# Substitutions in an antibody Fv against an ABM domain-containing protein

The target was an ABM domain-containing protein: MTDEHPQIVTIFRSRLRPDAEANGYSAMADRMEERARTMPGFREIKTYTAADGERVSIVVFDNRTDHDRWRADPEHRRAQQLGRTDFYSEYSVTVCEQVRHHGFRHVPEPVSAPAPVNDGPDTARDEA

Starting Fv, with each chain numbered sequentially: VH: QVQLQQSRAELARPGASVKMSCKASGYTSANGMMQWVKQRPGQALEWIGYIFLRDGKIKNNQKFKDKATLTADKSSSTAYMQLSSLTSDDSAVYYCARYEGDEGYWGQGTTLTVSS VL: DIVLTQSPAILSVTPGDSVSLSCRASQSVSFFLHWYQQRSHESPRLLITYTDLLQSGIPSRFSGNGSGTDFTLNINSVETEDFGMYFCQQIYSNNKTFGGGTKLEIK

Predicted structure:
């Protein structure tokens, strides 16, 4: 048994109602992201939109205690209530313990400036 | 308890630039949001913008988009604001405020005087 | 930009009175409204966030209520230390505007 405190990854899948934007969805989503970013243990949030319109938000907290604090946050709960009435046609929430994490980032080599394009002898003759 | 220490008062000439700092001390985390607010004498507060210490994400009042540049150093829990192309209208007290969860803290203010 | 109109501009009271300060928004800000106190020659002090969440260290005689466009800061039994300026701020929009303030002064 390990003494590790695994990070908590929340996957929020949703589809918006046709009137969600008119009901203030973008403003509410922005305000809740701003608030989440100030919470203890917050690590990251990223939102994706699929070609068919489904949205996925991935939120990471350092540990279960900090995740539970965010889940129970009164202002976050107020926003969730509005989500059910004003913003979402459907959603699901999956909360996972992170078992493993690995990343990769390509660091490209500096690229030399391209050589000037010569279109033939006429260009060469004009150099003087 | 979190405390915010702002840099000392500045005296500047029109057209110059100044850079102010706001350092958080006490028990703090990397997740702070640092906001900047302007107050001219006898006037209301005017929101300039914010920066998140963790990743440098900013938003600002469009009025200040070309006036104020916000930066941060999360390793020292310090936020910076540079004001450029100063005019007499920039003379004010500038406050920083840190928000972290439900807690909000304000610095003591930095007075900027722009005079010819 | 969302305009916040605070009223009254000046409120003169005797210690022990109970008062209500108004903040009206030009459009809905949902529950995204904060209240600040600024005593003479001091920095602003956060009193209430998100309409009604009282900040740590703020006396329970302060409370907030409202939603949408109409918000109220209540002070039950004003004390001498409460005199000064009170500002509301909406954080609903990207430009997080302040109201013009209400001066609470001794009668």
């Amino acid at each position: 048994m390990t003494d590790e405190h695994p990070q908590i990854v929340t996957i929020f899948r949703s589809r918006l109602r046709p009137d969600a934007e008119a009901n203030g969805y973008s403003a509410m989503a922005d305000r809740m992201e701003e608030r989440a970013r100030t919470m203890p243990g917050f690590r990251e949030i990223k939102t994706y939109t699929a070609a068919d319109g489904e949205r996925v938000s991935i939120v990471v907290f350092d540990n279960r205690t900090d995740h539970d604090r965010w889940r129970a946050d009164p202002e976050h709960r107020r926003a969730q209530q509005l989500g059910r009435t004003d913003f979402y046609s459907e959603y699901s929430v999956t909360v996972c313990e992170q078992v493993r994490h690995h990343g990769f980032r390509h660091v490209p080599e500096p690229v030399s400036a391209p050589a000037p394009v010569n279109d033939g002898p006429d260009t060469a003759r004009d150099e003087a | 308890q979190v405390q915010l220490q702002q840099s000392r008062a500045e005296l500047a000439r029109p057209g110059a630039s100044v850079k102010m700092s706001c350092k958080a001390s006490g028990y703090t985390s990397a997740n702070g949001m640092m906001q900047w607010v302007k107050q001219r004498p006898g006037q209301a507060l005017e929101w300039i913008g914010y920066i998140f210490l963790r990743d440098g994400k900013i938003k600002n009042n469009q009025k200040f988009k070309d006036k104020a540049t916000l930066t941060a150093d999360k390793s020292s829990s310090t936020a910076y604001m540079q004001l450029s192309s100063l005019t007499s209208d920039d003379s004010a007290v500038y406050y920083c405020a840190r928000y972290e969860g439900d807690e909000g803290y304000w610095g003591q203010g930095t007075t900027l005087t722009v005079s010819s | 930009d969302i305009v916040l109109t605070q009223s009254p501009a000046i409120l003169s009271v005797t210690p022990g009175d109970s008062v209500s300060l108004s903040c009206r928004a030009s459009q809905s800000v949902s529950f995204f409204l904060h209240w600040y106190q600024q005593r003479s020659h001091e920095s602003p002090r956060l009193l209430i966030t998100y309409t009604d969440l009282l900040q740590s260290g703020i006396p329970s005689r302060f409370s907030g209520n409202g939603s949408g466009t109409d918000f109220t800061l209540n002070i039950n039994s004003v004390e001498t230390e409460d005199f000064g300026m009170y500002f509301c701020q909406q954080i609903y929009s990207n430009n997080k505007t302040f109201g013009g303030g209400t001066k609470l002064e001794i009668k």

All structures here were modeled, so every effect on binding is a prediction rather than a measurement.

## The VL CDR1 and CDR2 loops

Where VL F31A was made, in the first trial, predicted affinity was preserved. Phe31 in CDR1 had rested against target Glu75 and Arg78, whereas alanine only grazed Arg78. The ring apparently contributed little, and the starting design remained the parent sequence.

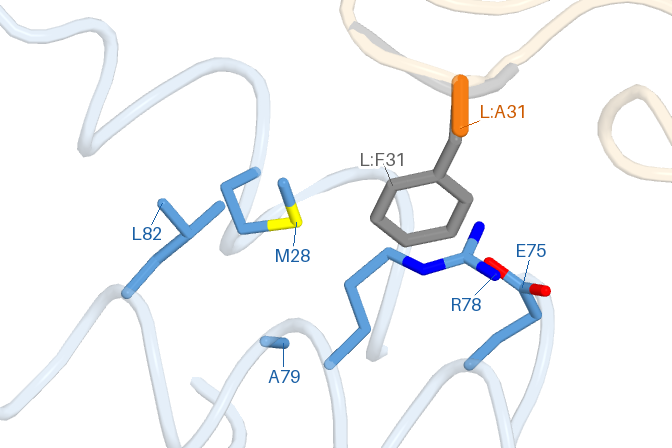
VL F31A, with the old side chain in gray, the new one in orange, and target Met28, Glu75, Arg78 and Leu82 in blue. Each close-up shows one of several predicted models, with close polar atoms joined by dashes; some don't hold up in repeat predictions, and the text doesn't count them.

With VL Y50L, predicted affinity improved over the parent sequence. Tyr50 in CDR2 had contacted target Arg35 and Glu75. Leucine gave up Arg35 but kept Glu75 and a backbone hydrogen bond to Arg78, while the VH Gly101 backbone gained a hydrogen bond to Arg35. The smaller side chain may have let the Fv settle more comfortably. Leu50 was carried forward.

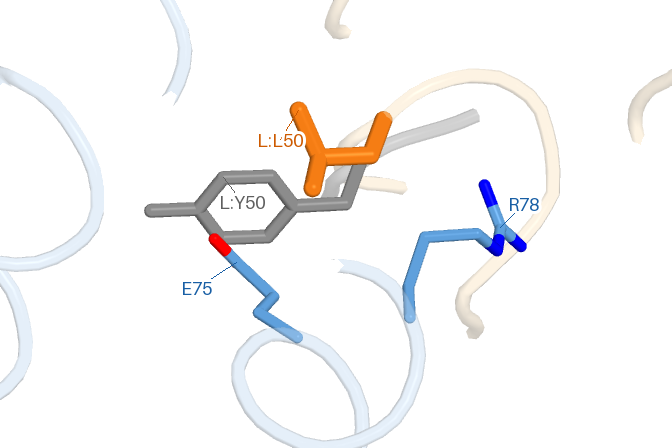
VL Y50L by target Glu75 and Arg78, with the old binder superposed on the new pose.

## The helical face across both chains

Modeling suggested that, upon VH Y50F + VL S30I + VL H34N, the binder gained affinity. Phe50 in VH CDR2 stayed against target Glu34 without tyrosine's hydrogen bond, and VH Lys59 came into contact with that glutamate. VL Ile30 brushed target Ala22, Asn23 and Gly24, where serine had made no lasting contact. VL Asn34, like histidine, only skimmed Arg31. These modest shifts did not clearly explain the gain, and all three substitutions entered the parent sequence.

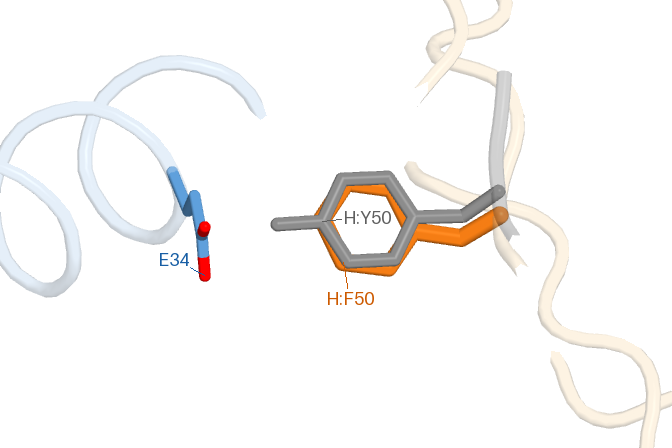
VH Y50F beside target Glu34.

Where VH E100F + VL F31V + VL F32L + VL L53I were made, expected affinity climbed. VH Phe100 in CDR3 lay against target Pro40, a natural partner for an aromatic ring, whereas glutamate had only grazed Thr38. In VL, Val31 loosened the contacts with target Met28 and Leu82, Leu32 added Arg31 to Ala27 and Met28, and Ile53 traded Arg78 for Pro74 while keeping Glu75. VH Asp102 also regained a salt bridge to Arg35. Better nonpolar fit was a plausible cause, though no single substitution could be credited. All four were kept.

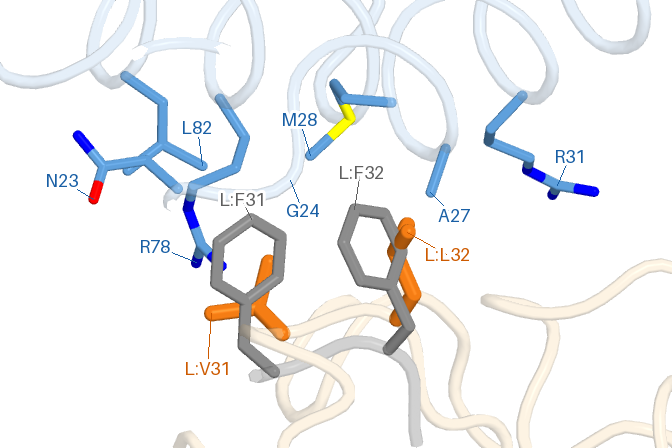
VL F32L + VL F31V near target Ala27, Met28, Arg31 and Leu82.

Status of VH F100E + VL V31F + VL L50Y: predicted affinity diminished versus the parent sequence. These reversions kept VH residue 100 against target Pro40 and gave VL Phe31 contacts with Met28, Glu75 and Arg78. VL Tyr50 hydrogen-bonded to Arg35 and Glu75, but VL Thr49 lost its own bond to Glu75 and VL Leu32 left Ala27. The result fitted the earlier preference for Leu50, though the other reversions could have contributed. The set was dropped.

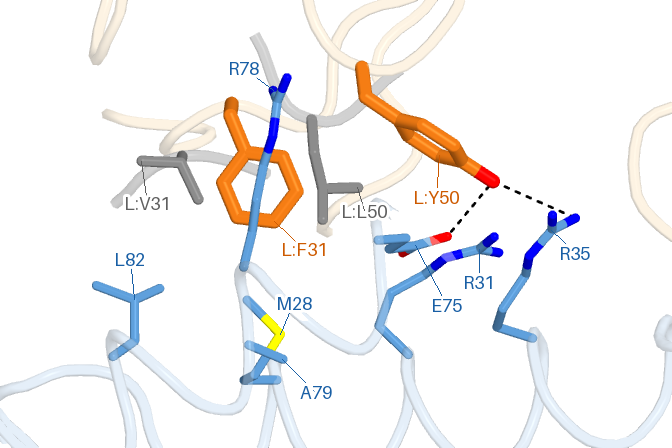
VL L50Y + VL V31F near target Met28, Arg35, Glu75 and Arg78.

## Aromatic residues in VH CDR3 and CDR2

Modeling suggested that, upon VH F100Y, the binder retained its affinity. Tyrosine sat against target Pro40 just as phenylalanine had, and its hydroxyl found no new partner. The parent sequence kept Phe100.

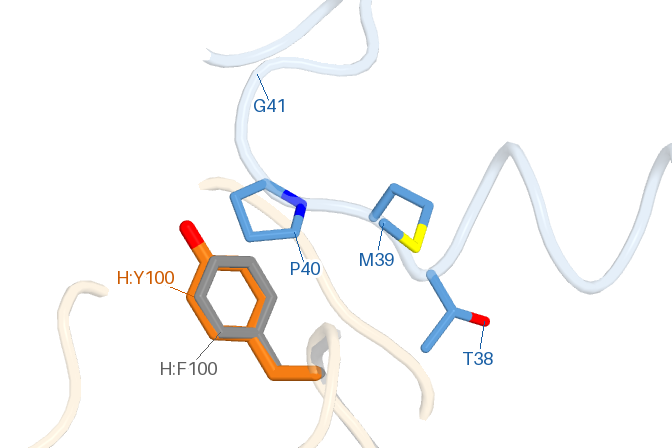
VH F100Y beside target Pro40 and its neighbors.

Where VH F52Y was made, computed affinity held steady. The CDR2 ring still covered target Glu34 and Arg37, although it lost Thr38. Either aromatic seemed able to lie along the aliphatic stems of those charged side chains. Phe52 stayed.

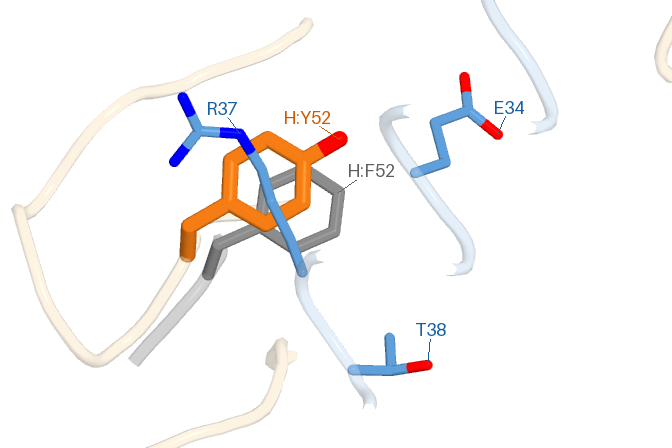
VH F52Y against target Glu34, Arg37 and Thr38.

## The VL surface around target Arg31 and Glu75

Status of VH F100W + VL L32Y + VL D52G: predicted affinity fell far below that of the parent sequence. VH Trp100 still met target Pro40. VL Tyr32 kept Met28 and Arg31 but exchanged Ala27 for Glu75, and VL Gly52 gave up aspartate's salt bridge to Arg78. Crowding by the larger rings or the missing charge pair could each have been responsible. None was adopted.

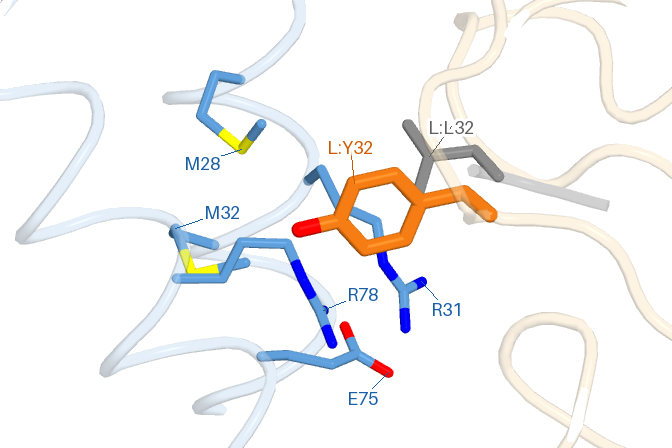
VL L32Y near target Met28, Arg31 and Glu75, with the old binder superposed on the new pose.

Modeling suggested that VL I91L left affinity about the same. Isoleucine in CDR3 had leaned on target Arg31, while leucine only brushed Arg31 and Glu34. The salt bridge between VH Lys57 and target Glu33 also disappeared, so its loss alone probably could not explain large drops. The parent sequence was unchanged.

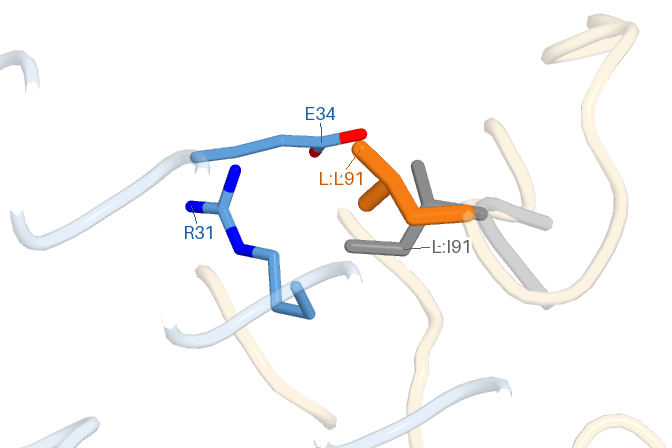
VL I91L near target Arg31 and Glu34.

Where VL L32D + VL L50D + VL Y92D were made, expected affinity dropped steeply. Asp50 formed a salt bridge with target Arg31, but both it and Asp32 put negative charge close to Glu75. Asp32 lost Ala27 and Met28, and Asp92 kept only a trace of tyrosine's contact with Gly24 and Ala27. The new ion pair probably could not pay for the repulsion and the lost nonpolar surface. The set was discarded.

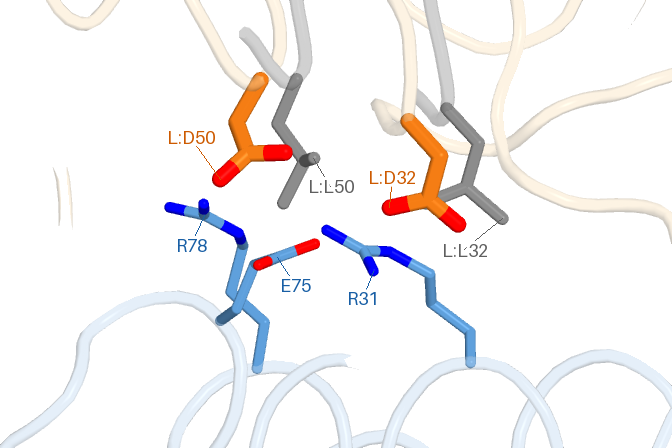
VL L50D + VL L32D near target Arg31, Glu75 and Arg78, with the old binder superposed on the new pose.

## Contacts around target Arg35, Arg37 and Thr38

With VH F52V + VH D55S + VH Y99G + VH G101D, predicted affinity was far weaker than that of the parent sequence. None of the new residues held a stable contact. CDR2 lost its ring against target Glu34, Arg37 and Thr38, and its salt bridge to Arg37. CDR3 lost Tyr99's light touch on Thr38 and Gly101's backbone hydrogen bonds to Arg35 and Thr38, along with the Phe100 contact and the Asp102 salt bridge. Glycine may have allowed an approach too close for aspartate, but that was not tested alone. Nothing was carried forward.

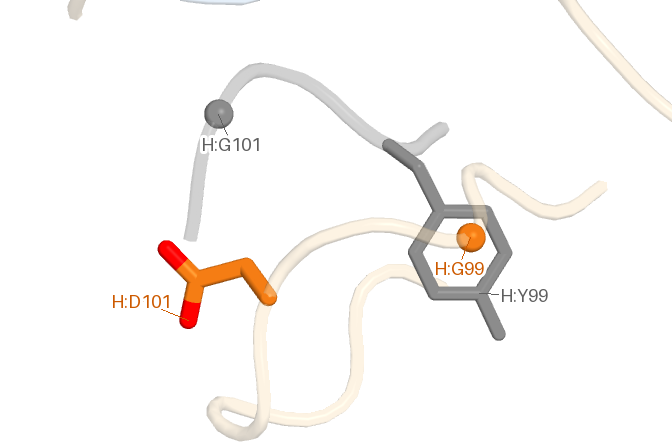
VH G101D + VH Y99G, with the old binder superposed on the new pose and no target residue near enough to draw.

Modeling suggested that, upon VH F52Q + VL L50R + VL Y92F, the binder lost much of its affinity. VH Gln52 kept only target Arg37. VL Arg50 touched Glu75 but brought positive charge near Arg35, and VL Phe92 lost Gly24 and only skimmed Ala27, Met28 and Arg31. Reduced packing and charge repulsion were both likely contributors. The parent sequence stood.

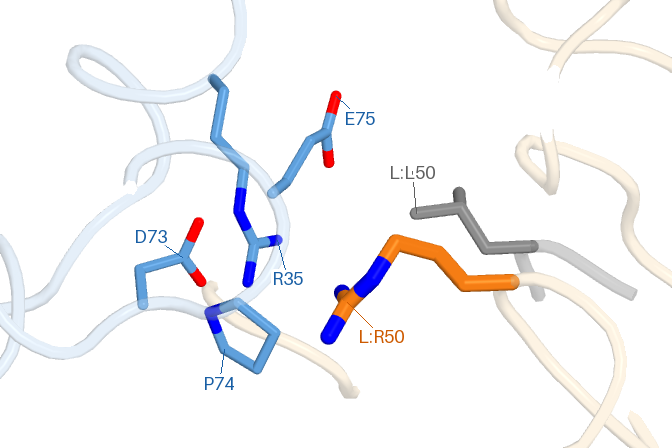
VL L50R near target Arg35, Asp73, Pro74 and Glu75, with the old binder superposed on the new pose.

## The outer loop positions of VL and VH

Where VL V31I was made, predicted affinity was maintained. Isoleucine firmed up valine's faint contacts with target Met28, Arg78 and Leu82 to no evident benefit. As with the alanine trial, this pointed to a permissive position. Val31 stayed.

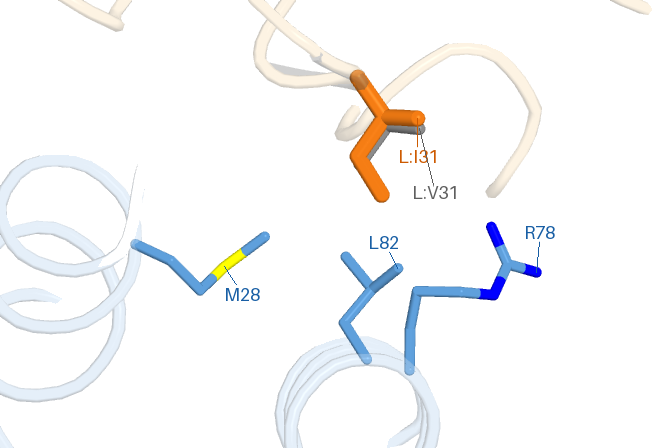
VL V31I near target Met28, Arg78 and Leu82.

Status of VH F100L + VH D102W + VL L32V + VL I53S: computed affinity diminished versus the parent sequence. VH Leu100 kept target Pro40. VH Trp102 replaced the Arg35 salt bridge with contacts to Met39, Asp73 and Pro74, including a hydrogen bond to Asp73. VL Val32 lost Ala27 and Met28, and VL Ser53 no longer reached Pro74 or Glu75. Whatever tryptophan offered was apparently outweighed, and the set was dropped.

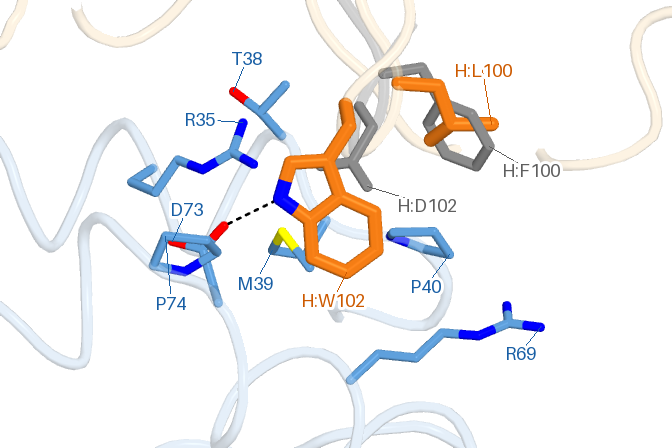
VH D102W + VH F100L near target Arg35, Met39, Pro40, Asp73 and Pro74.

Modeling suggested that, upon VL I30H, affinity stayed level. Histidine kept target Gly24, added Asn23 and hydrogen-bonded to the backbone of Ala22 and Asn23. Elsewhere in VL, Leu32 left Arg31, Tyr92 left Gly24, and Lys96 lost its salt bridge to Glu34, perhaps canceling any benefit. Ile30 was retained.

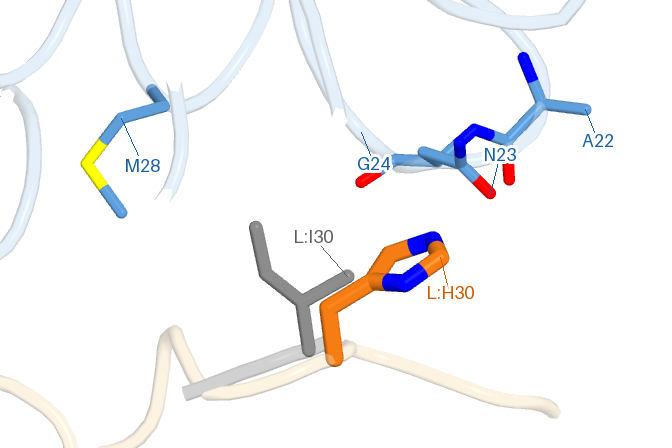
VL I30H near target Ala22, Asn23, Gly24 and Met28.

## What the target favored

The best design came from the fourth trial and carried VH Y50F + VH E100F + VL S30I + VL F31V + VL F32L + VL H34N + VL Y50L + VL L53I. Its interface was confidently modeled, and its predicted binding was far better than at the start.

Final sequence: VH: QVQLQQSRAELARPGASVKMSCKASGYTSANGMMQWVKQRPGQALEWIGFIFLRDGKIKNNQKFKDKATLTADKSSSTAYMQLSSLTSDDSAVYYCARYFGDEGYWGQGTTLTVSS VL: DIVLTQSPAILSVTPGDSVSLSCRASQSVIVLLNWYQQRSHESPRLLITLTDILQSGIPSRFSGNGSGTDFTLNINSVETEDFGMYFCQQIYSNNKTFGGGTKLEIK

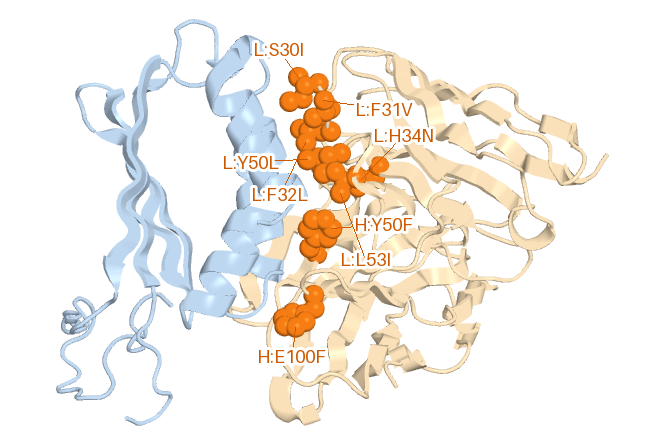
The whole final complex, with the target in pale blue, the binder in pale orange and side chains that differ from the start as orange spheres.

In VH, the predictions favored aromatics at 50 and 52 against target Glu34 and Arg37, and phenylalanine or tyrosine at 100 against Pro40. They favored keeping Gly101 with its backbone bonds to Arg35 and Thr38, Asp55 paired with Arg37, and Asp102 paired with Arg35. Asn31, bonded to the backbone of target Met39 and Phe42, was never varied.

In VL, they favored medium aliphatic side chains: Leu32 against target Ala27, Met28 and Arg31, Leu50 against Arg31 and Glu75, and Ile53 against Pro74 and Glu75. Tyr92 over Gly24 and Ala27, and Asp52 paired with Arg78, completed that surface. Positions 30, 31 and 91 tolerated the alternatives tried. Only Leu50 had a predicted gain shown in isolation, so most other preferences rested on grouped substitutions.

The predictions disfavored sets that put either charge at VL 50, near target Arg35 and Glu75, that put acid at VL 32 or 92, or that removed the VH 52 ring or Gly101. Close nonpolar fit with the existing polar anchors intact was favored over extra hydrogen bonds or new charges.